Minibinder mutations against a Chlorophyta glutaredoxin domain

The surface covered by this 94-residue minibinder is a patch of loops, helix ends and a strand on a glutaredoxin domain-containing protein from Chlorophyta. Aromatic rings, a proline and cysteines lie at its centre, with charged residues around them. All structures and binding effects here are computed, and only experiments could confirm them.

Target sequence: MSASCAAVVRRSVQSCRAAPAPLRARAAARGVSTRSSVRVRAAGGDLKAEIKERNAANPVVVYSKTYCPFCTRVKSLLQEMGVKPIVIELDVIPDGDTVQATLAGVSGMRTVPQVFIGGELVGGCDDTVAAKTSGRLEGLLAAAGAI

Starting binder sequence: SSLKRKLYRLLMKPFKKIIKKKVKLAKRLIRKKKGLSKKEKKKIRNKVANLVDKDLYKLMQRVVAKLKMGISPNDQNEVVEEFNDMAKKKLAKV

Computed backbone of the complex, before any changes:
Amino acid sequence: MSASCAAVVRRSVQSCRAAPAPLRARAAARGVSTRSSVRVRAAGGDLKAEIKERNAANPVVVYSKTYCPFCTRVKSLLQEMGVKPIVIELDVIPDGDTVQATLAGVSGMRTVPQVFIGGELVGGCDDTVAAKTSGRLEGLLAAAGAI
Amino acid sequence: SSLKRKLYRLLMKPFKKIIKKKVKLAKRLIRKKKGLSKKEKKKIRNKVANLVDKDLYKLMQRVVAKLKMGISPNDQNEVVEEFNDMAKKKLAKV
Repeated sequence: MSASCAAVVRRSVQSCRAAPAPLRARAAARGVSTRSSVRVRAAGGDLKAEIKERNAANPVVVYSKTYCPFCTRVKSLLQEMGVKPIVIELDVIPDGDTVQATLAGVSGMRTVPQVFIGGELVGGCDDTVAAKTSGRLEGLLAAAGAI
Repeated sequence: SSLKRKLYRLLMKPFKKIIKKKVKLAKRLIRKKKGLSKKEKKKIRNKVANLVDKDLYKLMQRVVAKLKMGISPNDQNEVVEEFNDMAKKKLAKV
């Protein structure tokens, strides 16, 4: 009985932990770093790729307008939770209308706010508040490393 | 929904006043200078459209406050975007 338990543990450690694939992938990640610094705008959908990349690379991204009260509510909610999101103010940036239209193709939403956590769309103000009330929002933020 | 239809009804007359003023503004800005490119005229129309968007948020806040009804943020924002669609169509003719 004790020998079968010890044998299983030795087999699991040997087969699962001896694989260097995670370390090789980490060593190869040098190219990812270099790729980020050399990134150039590509024709035909570079804005859509930029949006997806921003949403995936940052724990929390909020698409907002400075005069939208629901955007303010969402930003305040996240701030109260100790989160500092990347905020894209669509009324301030150049070509914000184009960004919002392109974002609609990514998210299926054309309104603001739009909240992304760990690259996943939470939704607008209603959806973010509902996620907070249910406890889901904390789980998403923790999984993304934002809290 | 009936709340969304009520918002449309209450917003339409004040919106017509907003867009009338903003169409006049866009016409004045575009016609003030000769030789504006197609791209420069589009930038002016987009700038005026952003002013309409800001005014619509202010108008919606006033209307919702007077209604004293729990209209969801998502429904309010959808209605704002529908009025923005109408504004953009009007401004495109300028």

At the start, helix 2 of the binder lies along target K65, Y67, C68 and P69. Helix 3 covers target F70, the loop from R110 to V112, and C125 and D126. Each design makes one mutation in the running best, which is initially the starting binder, and is compared with it.

Design 1. E81V, in binder helix 3, leaves predicted binding about the same. The glutamate only grazes target Q100, R110 and T111, while the valine packs against R110. Trading a loosely engaged charge for a small nonpolar contact appears to be an even exchange, and the mutation is not kept.

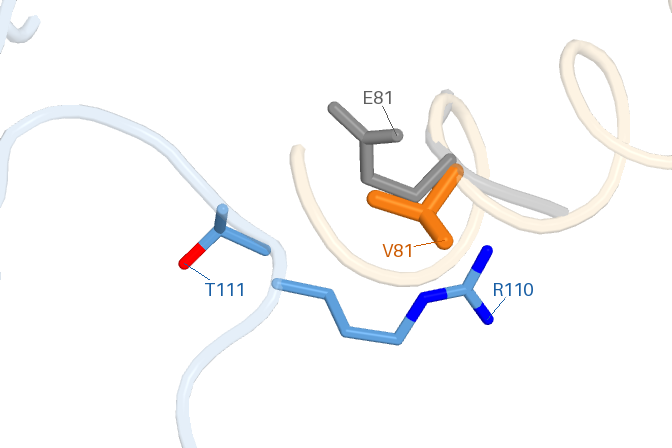
E81V beside target R110 and T111, with the old binder laid onto the new pose, the old side chain in gray, the new one in orange and target residues in blue. These views use one predicted model apiece and draw its polar contacts as dashes; the text follows the consensus of the predictions, so the two can differ.

Design 2. S72N, in the binder loop leading into helix 3, is predicted to diminish binding sharply. The serine makes only glancing contact with target D126, yet with asparagine the binder has no reliable placement on the target. So slight a contact does not explain the loss, though the loop may need a small residue to hold its shape. S72 stays.

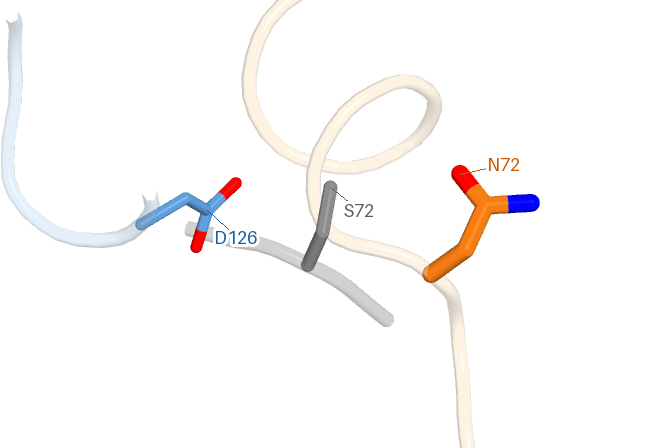
S72N near target D126, with the variant laid onto the earlier design's pose.

Design 3. With Y57E, in binder helix 2, the design is expected to be a much weaker binder. The tyrosine packs against target Y67, C68 and P69, and the glutamate variant cannot be placed with confidence. A flexible, charged side chain is probably a poor substitute for a broad ring on this largely nonpolar surface. Y57 is retained.

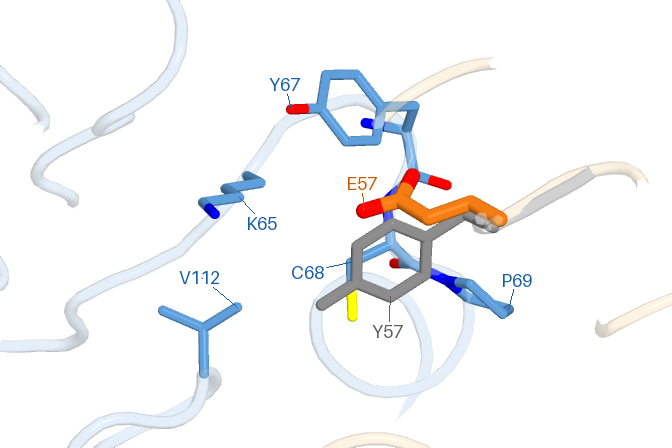
Y57E with target K65, Y67, C68, P69 and V112, the variant laid onto the earlier design's pose.

Design 4. K54Q, in binder helix 2, makes little difference to the score. Lysine and glutamine both rest against target Y67. The positive charge therefore seems dispensable when a neutral, flexible side chain supplies similar packing. The running best keeps K54.

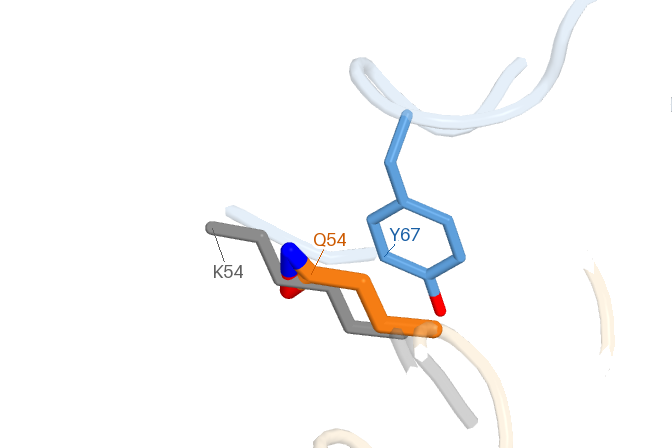
K54Q beside target Y67.

Design 5. K54D, at the same position, is far inferior by the score. Where the lysine packs on target Y67, the aspartate variant yields no trustworthy pose. Aspartate is short, negatively charged and a poor helix former, and this design alone cannot separate those possible causes. The mutation is dropped.

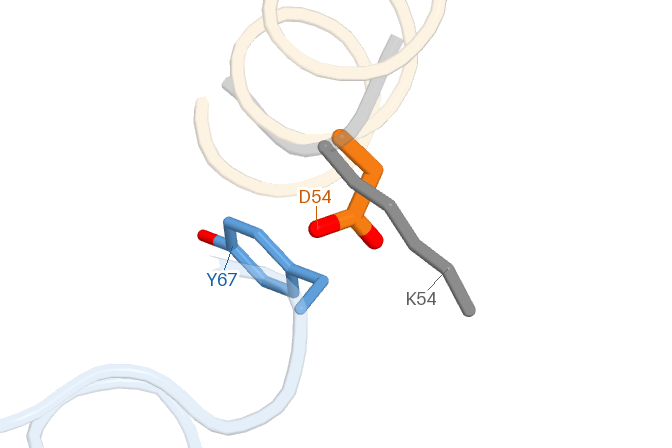
K54D near target Y67, with the variant laid onto the earlier design's pose.

Design 6. For K54W, predicted binding is much weaker. The binder adopts a different pose, with the tryptophan against target Q79, G82, V83 and K84 instead of Y67. The bulky ring may not fit where the slender lysine does, and its new contacts evidently do not make up for the original arrangement. K54 remains.

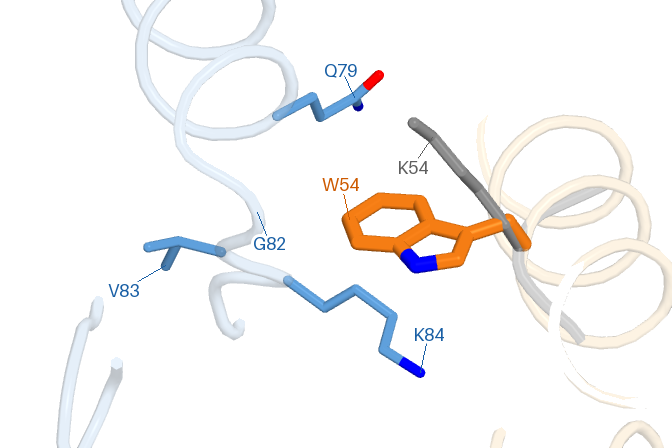
K54W with target Q79, G82, V83 and K84, the old binder laid onto the new pose.

Design 7. K88Y, farther along binder helix 3, has no clear effect on predicted binding. Neither the lysine nor the tyrosine makes lasting contact with the target. An aromatic ring presumably has little to offer without a surface to lie against, and the mutation is not carried forward.

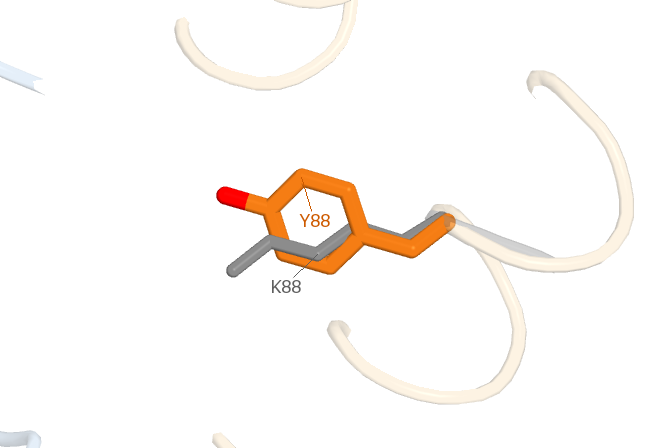
K88Y, with the old binder laid onto the new pose and no target residue close enough to draw.

Design 8. E81S, in binder helix 3, is predicted to boost binding. In place of the glutamate's faint contacts with target Q100, R110 and T111, the serine forms a hydrogen bond to R110. Valine also removes the charge and shortens the side chain, with no gain, so the well-placed hydroxyl is the likely benefit. An opposite charge nearby can be worth less than a neutral group that actually reaches its partner. This design becomes the running best.

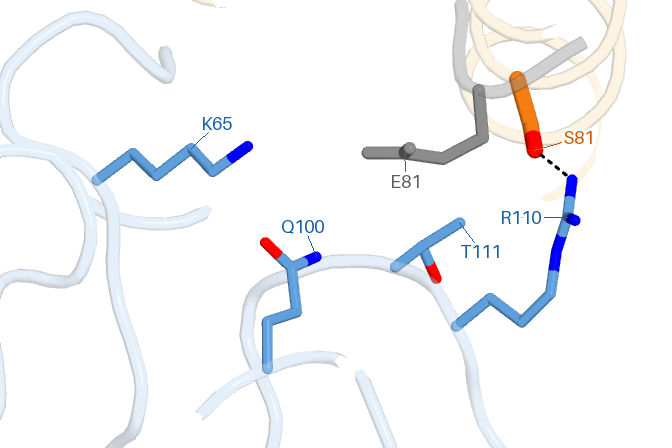
E81S with target K65, Q100, R110 and T111.

Design 9. N74D, near the start of binder helix 3, scores about level with the running best. The asparagine packs on target D126 and hydrogen bonds to it through both backbone and side chain. Aspartate keeps the packing and the backbone bond, but loses the side-chain bond and puts a negative charge close to target D126 and D127. The tolerance suggests that the retained contacts matter most. N74 stays.

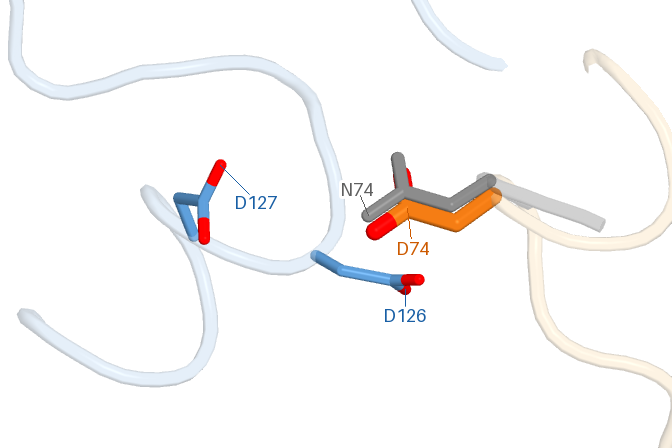
N74D beside target D126 and D127.

Design 10. With Q61E, in binder helix 2, predicted binding is essentially unchanged. Glutamate packs on target P69 as glutamine does, and binder M60 gains a contact with target F70. The two side chains have nearly the same shape, which may matter more against a proline than their charge. The mutation is not adopted.

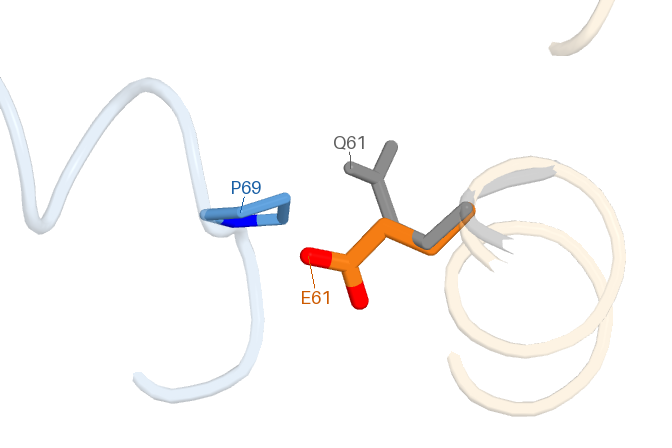
Q61E beside target P69, with the old binder laid onto the new pose.

Design 11. K54E, in binder helix 2, is expected to give a far weaker binder. The lysine's packing on target Y67 is lost, the glutamate finds no stable partner, and the pose shifts. Glutamine is similar in size and is tolerated, so negative charge is the likely problem, as it may also be for aspartate. Together with the tryptophan result, this points to a need for a slim, non-acidic side chain. K54 is kept.

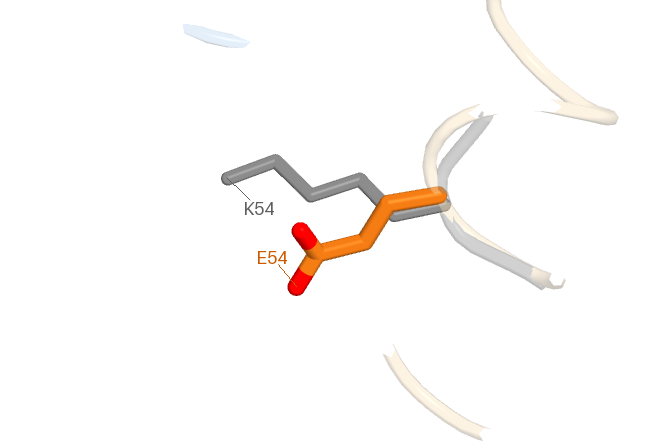
K54E, with the old binder laid onto the new pose and no target residue near enough to show.

Design 12. Q61N, in binder helix 2, is neither superior nor inferior by the score. The shorter asparagine still packs on target P69, and binder M60 again picks up target F70. Position 61 seems to accept modest changes in length or charge, and the M60 contact brings no net gain in either variant. The running best retains Q61.

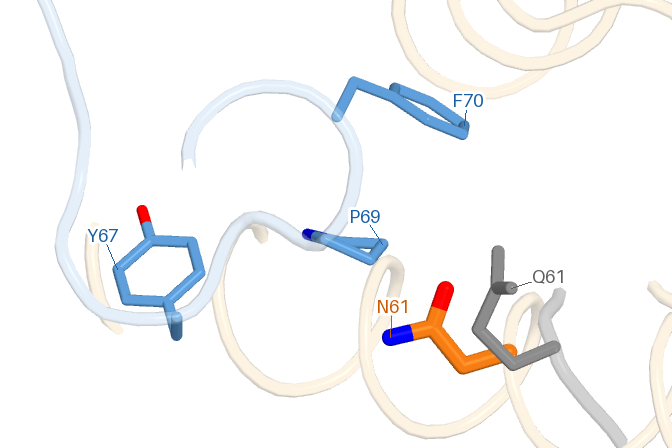
Q61N with target Y67, P69 and F70.

Design 13. Y57F, in binder helix 2, is predicted to diminish binding greatly. In the running best the tyrosine packs against target Y67, C68, P69 and F70. Phenylalanine keeps the others but loses P69, and the pose shifts. Since neither glutamate nor phenylalanine substitutes, the site appears to need the ring and hydroxyl together. No hydrogen bond from that hydroxyl to the target is evident, so the contacts only partly explain the size of the loss. Y57 stays.

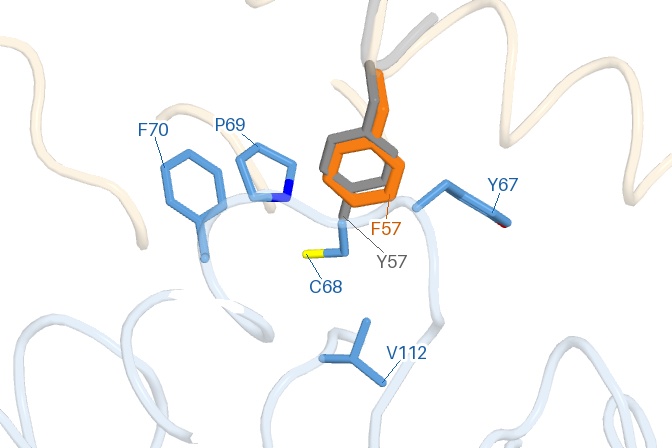
Y57F with target Y67, C68, P69, F70 and V112.

Design 14. D53E, in binder helix 2, is superior by the score. The aspartate forms a salt bridge with target K65, and both hydrogen bonds to and packs on target Y67. Glutamate preserves all of this and adds packing against K65. Binder N50, a turn away, also gains a hydrogen bond to Y67 and packs on Y67 and target D91. The extra methylene may let the helix settle more closely while keeping the charge pair intact. The mutation joins E81S in the new running best.

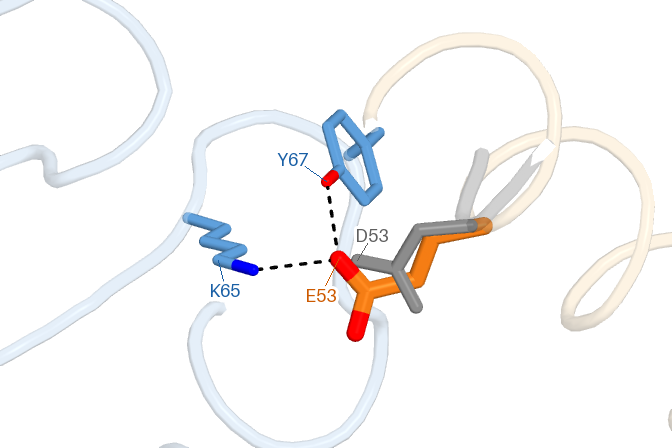
D53E beside target K65 and Y67.

Design 15. For E53N, at the same position, predicted binding is far weaker. Asparagine retains the hydrogen bond and packing with target Y67, but loses both the salt bridge and the packing with target K65. Aspartate is about as short and still forms that bridge, so the missing negative charge is probably the main cost. E53 is retained.

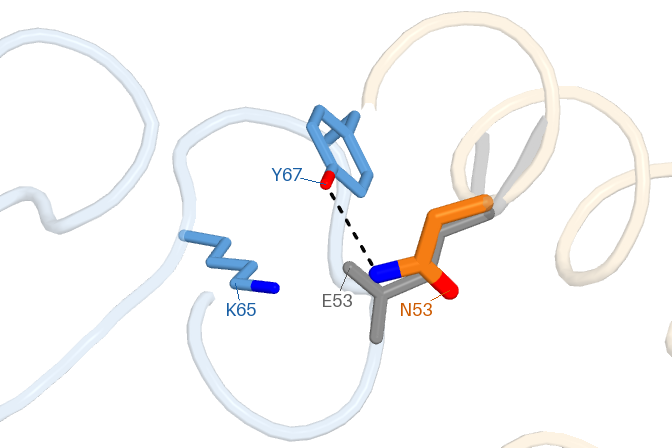
E53N beside target K65 and Y67.

Design 16. N77S, in binder helix 3, leaves the score roughly where it is. The asparagine packs on target F70 and T111 and hydrogen bonds to the backbone of target V112, whereas serine keeps only the T111 contact. Elsewhere, binder S72 gains a hydrogen bond to target D126, and binder N74 gains one to target D127. These may offset what is lost. The mutation is not kept.

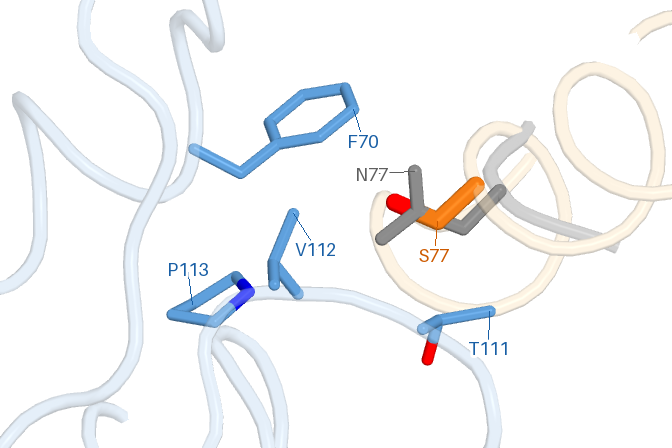
N77S with target F70, T111, V112 and P113.

Design 17. N74D, now made in the binder carrying E53 and S81, again has little effect on predicted binding. The side-chain hydrogen bond to target D126 gives way to like charges near D126 and D127, while the backbone bond and packing persist. The repeat supports the view that this position depends little on its amide. The running best keeps N74.

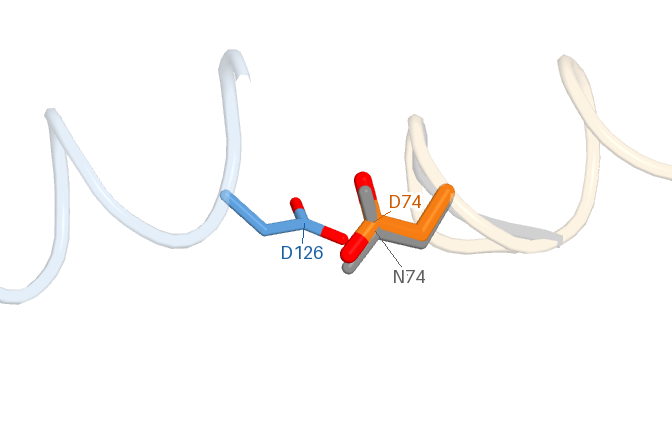
N74D beside target D126.

The overall best is design 14, which carries E81S and D53E. It is far superior to the starting binder by the score, and its interface is predicted with confidence.

Final binder sequence: SSLKRKLYRLLMKPFKKIIKKKVKLAKRLIRKKKGLSKKEKKKIRNKVANLVEKDLYKLMQRVVAKLKMGISPNDQNEVVSEFNDMAKKKLAKV

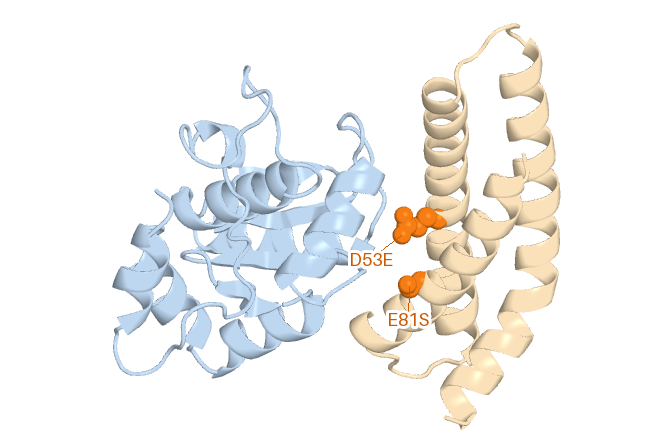
The whole final complex, with the target in pale blue, the binder in pale orange and the side chains that differ from the start as orange spheres.

On binder helix 2, the predictions favor tyrosine at 57, lying across target Y67 to F70, and an acid at 53 to pair with target K65, preferably the longer glutamate. Position 54 suits lysine or glutamine against target Y67. Binder N50 also engages target Y67 and D91, while binder K42 and N46 meet target D97 through a salt bridge and a hydrogen bond, though these positions are untested.

On helix 3, the predictions favor serine at 81, hydrogen bonding to target R110, which also forms a salt bridge with binder D85. Binder P73, Q76 and N77 cover target F70, with P73 also reaching C125 and D126, and the backbone at binder position 74 bonds to D126. Of these helix 3 contacts, those of P73, Q76 and D85 are not probed by mutation. Positions 61, 74, 77 and 88 accept the substitutions tried, without predicted gain.

The changes the predictions disfavor are a neutral amide at 53, an acid or tryptophan at 54, glutamate or even phenylalanine at 57, and asparagine in place of the loop serine at 72.